The target was a bacterial NlpC/P60 domain-containing protein.

Target sequence: MHWINNYLHKPWKAYARGTDYYDCWGLVIVVLQRHFNMTERQHLDVKSKDANAMTEAFYREIFSGNWKKQKTPENGSVAVCWKSDNGKNRVHHVGVYLTLEGGGILNARESRGVSFDHLSTFKSAFNKVEFYGKHLHSRMA

Starting minibinder sequence: QSARELVREFMPDLTEKDVDILSKAVEQAYKNGGRVSFDAELIDFFEKNPDAIAALKKVVLKYAAENQ

Folding the sequences together gives this model.
Amino acid sequence: MHWINNYLHKPWKAYARGTDYYDCWGLVIVVLQRHFNMTERQHLDVKSKDANAMTEAFYREIFSGNWKKQKTPENGSVAVCWKSDNGKNRVHHVGVYLTLEGGGILNARESRGVSFDHLSTFKSAFNKVEFYGKHLHSRMA
Amino acid sequence: QSARELVREFMPDLTEKDVDILSKAVEQAYKNGGRVSFDAELIDFFEKNPDAIAALKKVVLKYAAENQ
Repeated sequence: MHWINNYLHKPWKAYARGTDYYDCWGLVIVVLQRHFNMTERQHLDVKSKDANAMTEAFYREIFSGNWKKQKTPENGSVAVCWKSDNGKNRVHHVGVYLTLEGGGILNARESRGVSFDHLSTFKSAFNKVEFYGKHLHSRMA
Repeated sequence: QSARELVREFMPDLTEKDVDILSKAVEQAYKNGGRVSFDAELIDFFEKNPDAIAALKKVVLKYAAENQ
């Protein structure tokens, strides 16, 4: 039984970091910590419905060196999902890429909680989806 | 060396407006233990200049070393 079953169908809640609720940012952090050996402490409350806050959090991860852009996703890559917001590109959603079932995104949405969405269907919801590897997370989970 | 001079050294092709944006970010980071504040103006700069993040990190580190 794959470990994602511990997350699937958990309801969405703003600022939630498990075990019973997640938001999009919270799910990514918990999954990376539990299954992809992320050791960096994450103390900042990130409001997943605030695109400016999400974008600031993204740049903090890039600037710290925690996330590096990848041409192709790997198991445990962070999917960073961009939309145009008043003529400016902002991060609206994040998830974790897994190679399971030909590749998909484990993610938490307000409308449906935690789901695993096939990559092709997932990408259509955004202007751009980029993938980022953690400095140390290339190890098998 | 001032924050403006370091920004110009590492990123020589910036407009005056962009030098001002980055210089403020460097000075704020110095005052905040090396942590950069990614306000909307700085985010907009990096949207247009995605490769400049590495250069800004070098400027922040060098400015801190020179002003210790």

All structures and effects on binding described here were computed rather than measured, and are at best plausible estimates.

When the binder carried Phe38Arg and Glu47Leu, its predicted affinity fell sharply. In the starting design, binder Phe38 reached from a loop to target Glu56, Tyr59, Arg60 and Phe63, while Glu47, in the binder's third helix, hydrogen-bonded to target Asn89. The candidate could not be placed reliably on the target. Putting a charge in place of a packed ring and removing a hydrogen-bond acceptor were both plausible causes. The starting design remained the parent sequence, on which further mutations were made.

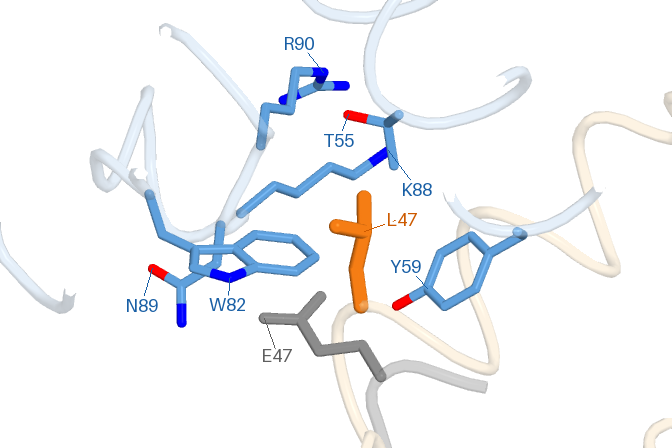
Binder Glu47Leu, with the old side chain in gray, the new one in orange, and target residues including Tyr59, Lys88, Asn89 and Arg90 in blue. Only one of the repeated predictions is pictured each time, with dashes for its possible hydrogen bonds; a bond that most other predictions lack is treated as absent in the text.

For the Ile53Leu and Lys57Pro candidate, the modelled strength of binding shrank. Both positions lay in the binder's fourth helix. Leu53 still met target Tyr59 and Ile62 but no longer Phe63, and Pro57 touched target Phe63 without lysine's hydrogen bond to its backbone. Proline, which cannot donate such a bond, may also have strained the helix. Neither mutation was kept.

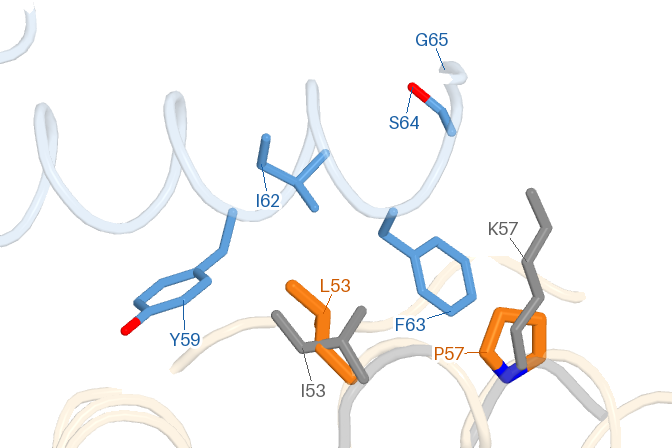
Binder Ile53Leu and Lys57Pro beside target Tyr59, Ile62 and Phe63.

Introducing Val36Pro and Ile43Met gave tighter predicted binding. In the binder loop, Pro36 rested on target Phe63 as valine had. In the third helix, Met43 retained isoleucine's contacts with target Thr55, Glu56 and Tyr59, and exchanged Arg90 for Asn52. The flexible methionine may have followed the target helix better, or proline may have stiffened the loop. Both entered the parent sequence.

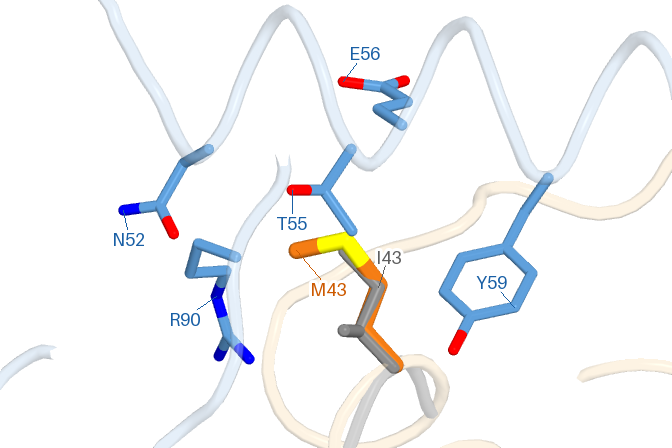
Binder Ile43Met among target Asn52, Thr55, Glu56, Tyr59 and Arg90.

When the binder carried Asp44Glu and Glu47Met, its computed affinity fell. In the third helix, Asp44 had formed salt bridges with target Lys88 and Arg90, whereas the longer Glu44 kept only the latter. Met47 lay against target Tyr59 and Asn89, but gave up the hydrogen bonds to Asn89 and the salt bridge to Arg90 that Glu47 made in the parent sequence. Nonpolar contact seemed a poor substitute beside these basic residues, and the pair was discarded.

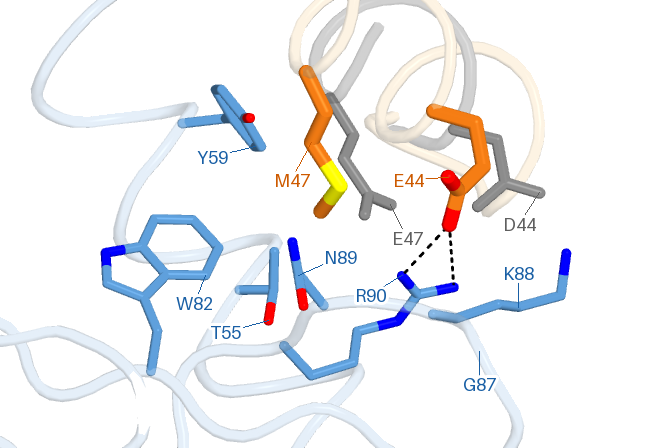
Binder Asp44Glu and Glu47Met with target Tyr59, Lys88, Asn89 and Arg90.

For the Glu47Asp and Ile53Phe candidate, the predicted strength of binding grew. Binder Asp47 preserved the bonds to target Asn89 and Arg90 and also touched Lys88. Binder Phe53 covered target Tyr59, Ile62 and Phe63, as isoleucine had, although binder Leu56 lost contact with Phe63. A shorter acid and a larger ring facing an aromatic patch could each have helped, and both were carried forward.

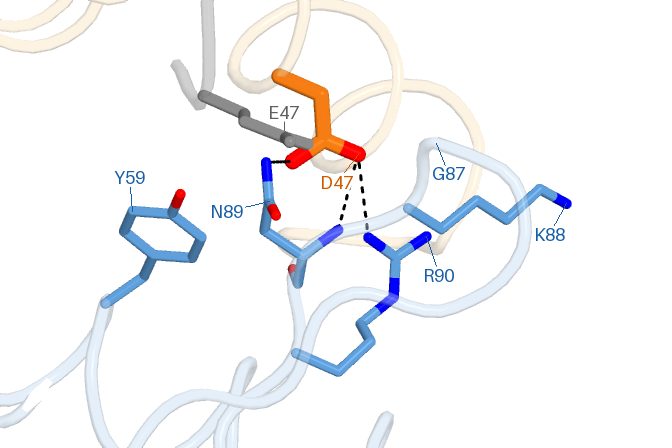
Binder Glu47Asp near target Lys88, Asn89 and Arg90.

Introducing Ala40Leu and Lys58Ala left modelled binding about steady. In the third helix, Leu40 turned a marginal contact with target Asn52 into a firm one, while position 58, in the fourth, had no lasting target contact before or after. The gain may have been offset, since binder Met43 lost target Glu56 and Arg90, and binder Asp47 lost a hydrogen bond to target Asn89. The parent sequence was retained.

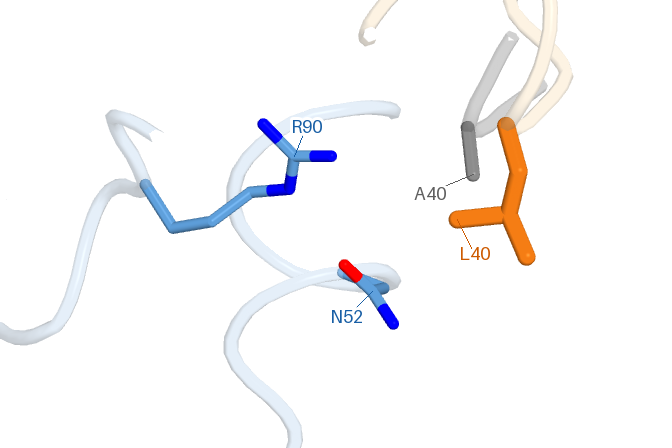
Binder Ala40Leu with target Asn52 and Arg90.

With Pro36Gln and Phe46Leu in the binder, its expected affinity fell steeply. Gln36 still touched target Phe63, and Leu46, in the third helix, still touched target Tyr59, so the local contacts explained little. Elsewhere, binder Arg35 came away from target Arg60, and binder Asp47 from target Lys88 and Arg90. A looser loop or the loss of an aromatic partner for Tyr59 may have shifted the binder. Both mutations were dropped.

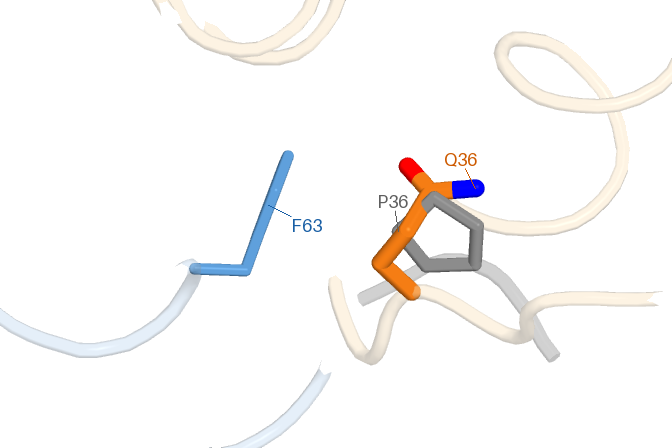
Binder Pro36Gln beside target Phe63.

For the Arg35Tyr and Phe38Met candidate, the computed strength of binding shrank greatly. In the loop, Tyr35 removed a positive charge close to target Arg60 and lay against both Arg60 and Phe63, an apparently favorable exchange. Met38, however, kept only target Glu56 and Tyr59, losing Arg60 and Phe63, and binder Asp47 lost a hydrogen bond to target Asn89. The missing ring at position 38 seemed the likelier cause, and the candidate was set aside.

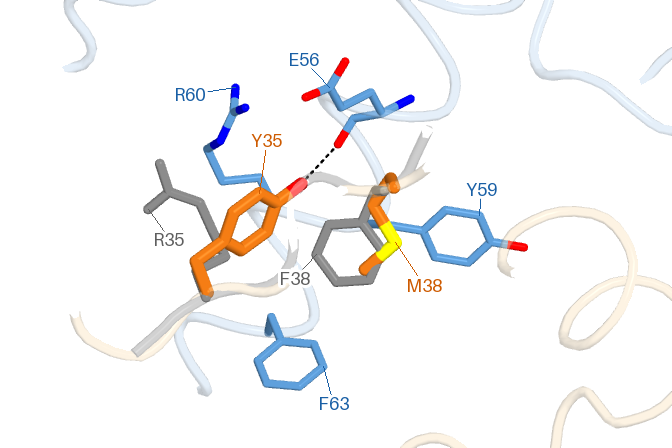
Binder Arg35Tyr and Phe38Met with target Glu56, Tyr59, Arg60 and Phe63.

Introducing Gly34Pro and Arg35Asp gave looser predicted binding. Loop position 34 only grazed target Phe63 as either residue. Asp35 might have paired with target Arg60, but merely brushed it and Phe63, while binder Asp47 lost target Lys88 and Arg90. Proline may have restricted a turn that glycine allowed, though the two effects were not separated. The parent sequence stood.

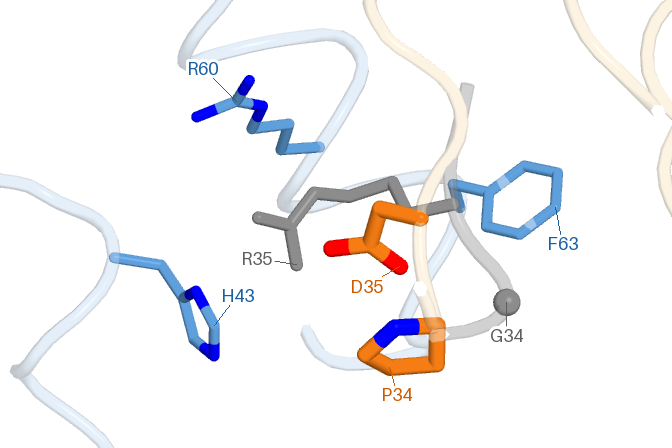
Binder Gly34Pro and Arg35Asp with target His43, Arg60 and Phe63.

When the binder carried Pro36Ile and Ser37Lys, its modelled affinity dropped markedly. Ile36 remained on target Phe63, but Lys37 found no stable partner, although serine had lain at the edge of the acidic target Glu56. Binder Arg35 moved away from target Arg60, and binder Asp47 from target Lys88. These modest changes did not fully explain the loss, which may have reflected an altered loop shape. Neither mutation was adopted.

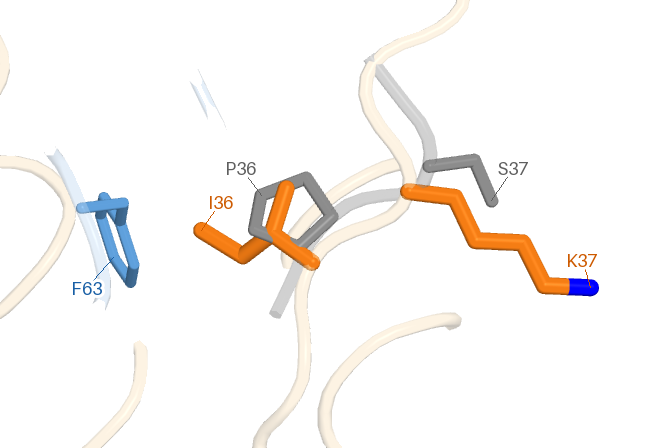
Binder Pro36Ile and Ser37Lys near target Phe63.

For the Phe38Arg and Lys57Leu candidate, the predicted strength of binding shrank severely. No dependable arrangement of the complex emerged, so new contacts could not be assigned. Arg38 would have brought a positive charge toward target Arg60, and a leucine side chain could not have hydrogen-bonded to the backbone of target Phe63. The pair was rejected.

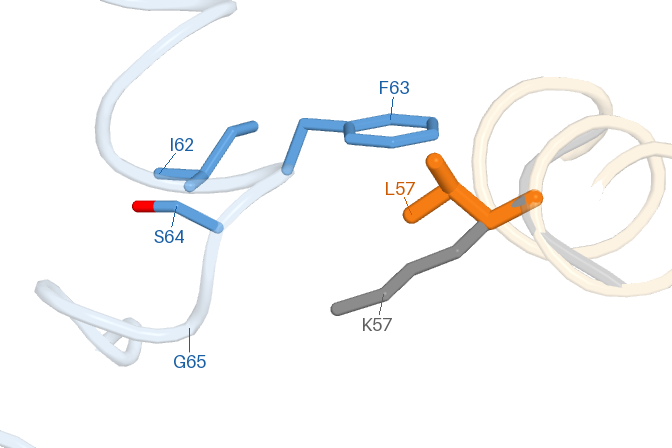
Binder Lys57Leu, overlaid on the pose of the parent sequence, with target Ile62, Phe63, Ser64 and Gly65.

Introducing Leu56Phe and Lys57Arg gave tighter computed binding. In the fourth helix, Phe56 reached target Phe63, which leucine had ceased to touch. Arg57 kept lysine's contacts with that residue and added a hydrogen bond to the backbone of target Ser64, as its broad guanidinium group would allow. Together these gains apparently outweighed the packing lost between binder Arg35 and target Arg60, and the separation of binder Asp47 from target Lys88 and Arg90. Both mutations joined the parent sequence.

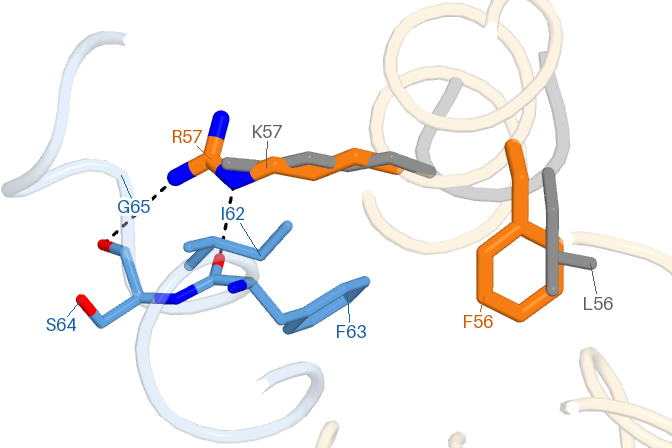
Binder Leu56Phe and Lys57Arg with target Ile62, Phe63, Ser64 and Gly65.

With Gln1His and Ala40Leu in the binder, its predicted affinity held roughly steady. The amino-terminal residue made no lasting target contact in either form. Leu40 again settled on target Asn52, whereas alanine had only skimmed Arg90, but binder Phe38 lost target Glu56. Leucine here once more appeared to bring no net benefit, and the parent sequence was unchanged.

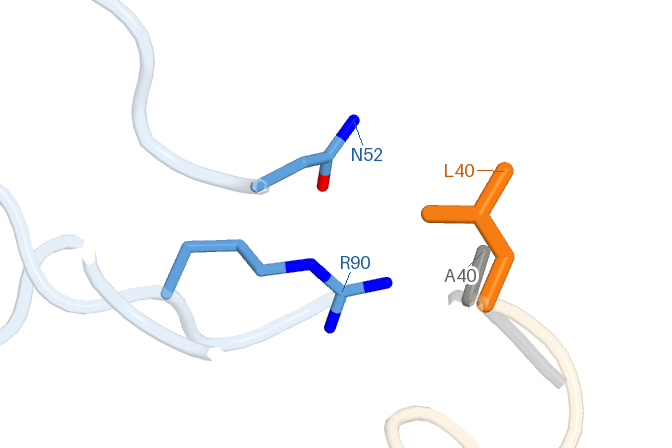
Binder Ala40Leu near target Asn52 and Arg90.

For the Pro36Val and Phe56Ser candidate, the modelled strength of binding shrank sharply. Both new residues still touched target Phe63, and Val36 even gained a backbone hydrogen bond with target Arg60, while binder Met43 lost target Arg90. The contacts alone hardly accounted for so large a fall. Presumably the small, polar serine covered Phe63 poorly, or the loop missed the rigidity of proline. Neither was carried forward.

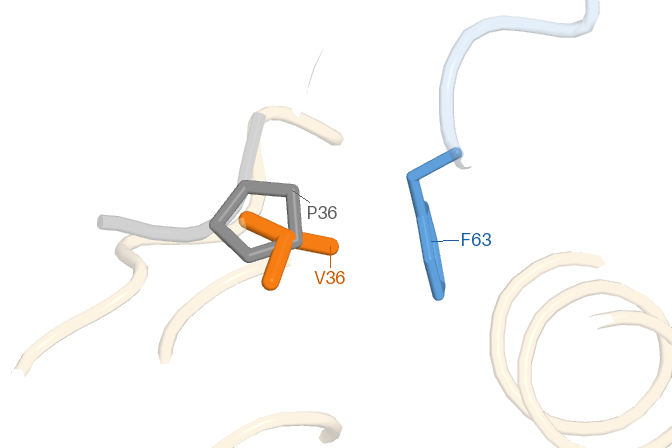
Binder Pro36Val beside target Phe63.

Introducing Phe38Lys and Ala40Val gave far looser predicted binding. The binder's position on the target became too uncertain to interpret. Binder Ala40 had only grazed target Arg90, whereas Phe38 had lain along the target helix, so the lysine was the stronger suspect, in keeping with both candidates bearing arginine there. The parent sequence was kept.

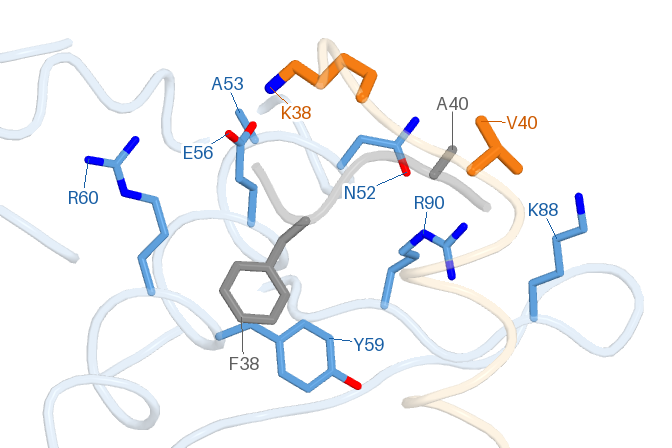
Binder Phe38Lys and Ala40Val, overlaid on the pose of the parent sequence, with target Asn52, Glu56, Tyr59, Arg60 and Arg90.

When the binder carried Arg35Ala and Phe38Tyr, its expected affinity stayed about level. Ala35 removed the like charge near target Arg60 and made no stable contact. Tyr38 retained target Glu56, Tyr59 and Arg60 but not Phe63. Binder Phe56 also left Phe63, and binder Arg57 lost its bond to target Ser64. An aromatic replacement thus seemed tolerable, though reduced repulsion may have masked a cost. The candidate was not adopted.

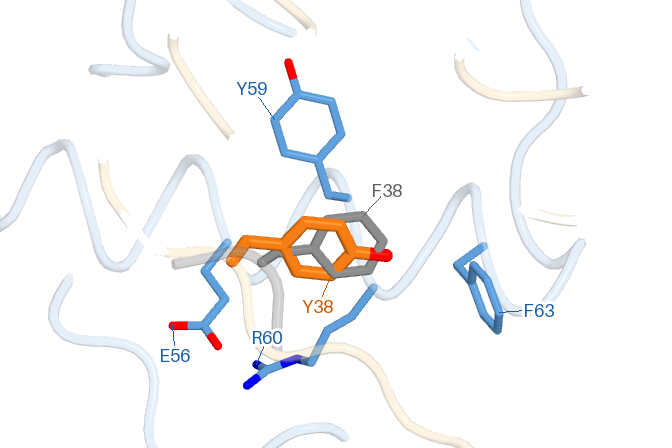
Binder Phe38Tyr with target Glu56, Tyr59, Arg60 and Phe63.

For the Arg57Ser and Val60Tyr candidate, the computed strength of binding shrank greatly. Ser57 scarcely reached target Phe63 and lost the hydrogen bonds to the backbone of Phe63 and Ser64. Further along the fourth helix, Tyr60 lay on target Phe63 as valine had. Binder Asp47 regained target Lys88 and Arg90, but this apparently could not offset the missing bonds or possible crowding by tyrosine. The mutations were discarded.

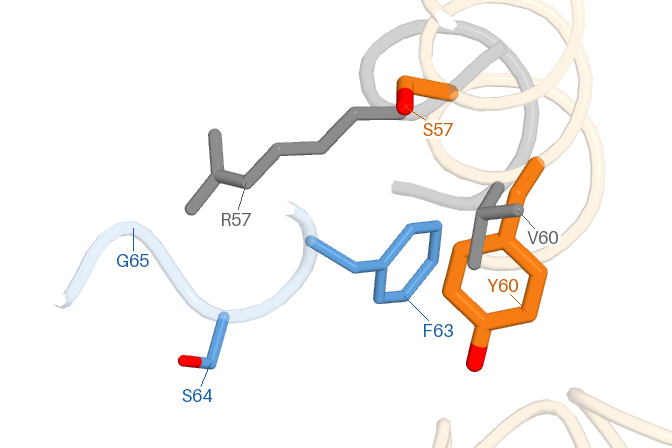
Binder Arg57Ser and Val60Tyr with target Phe63, Ser64 and Gly65.

The best design overall therefore combined Val36Pro, Ile43Met, Glu47Asp, Ile53Phe, Leu56Phe and Lys57Arg. It was predicted to bind far more strongly than the starting design, through a confidently modelled interface.

Final binder sequence: QSARELVREFMPDLTEKDVDILSKAVEQAYKNGGRPSFDAELMDFFDKNPDAFAAFRKVVLKYAAENQ

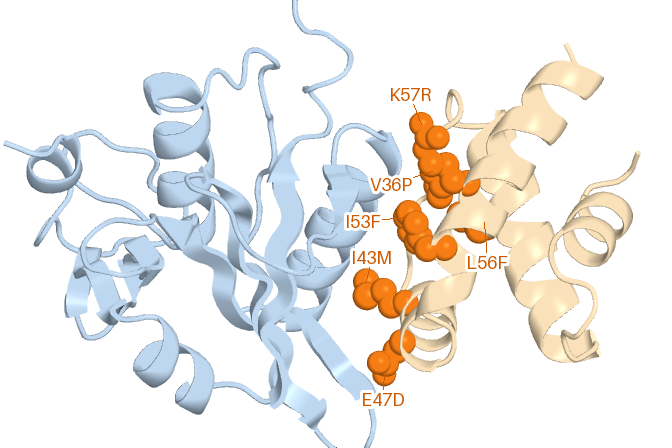
The whole final complex, with the target in pale blue, the binder in pale orange, and side chains that differ from the start as orange spheres.

Taken together, the predictions favored a binder that surrounded target Tyr59 and Phe63 with aromatic and nonpolar side chains, although the pairing of mutations left individual contributions a matter of inference. On the binder, this meant an aromatic ring at position 38, phenylalanines at 46, 53 and 56, Met43 along the target helix, and Pro36 and Val60 against target Phe63. The favored polar contacts flanked this patch: short acids at binder positions 44 and 47 faced target Lys88, Asn89 and Arg90, and a long hydrogen-bond donor, Arg57, reached the target backbone at Phe63 and Ser64. Extra bulk at binder position 40 brought no evident gain. The predictions argued against a positive charge or loss of the ring at binder position 38, replacing Pro36, nonpolar residues at 47, a small polar residue at 56, and any side chain at 57 unable to bond to the target backbone.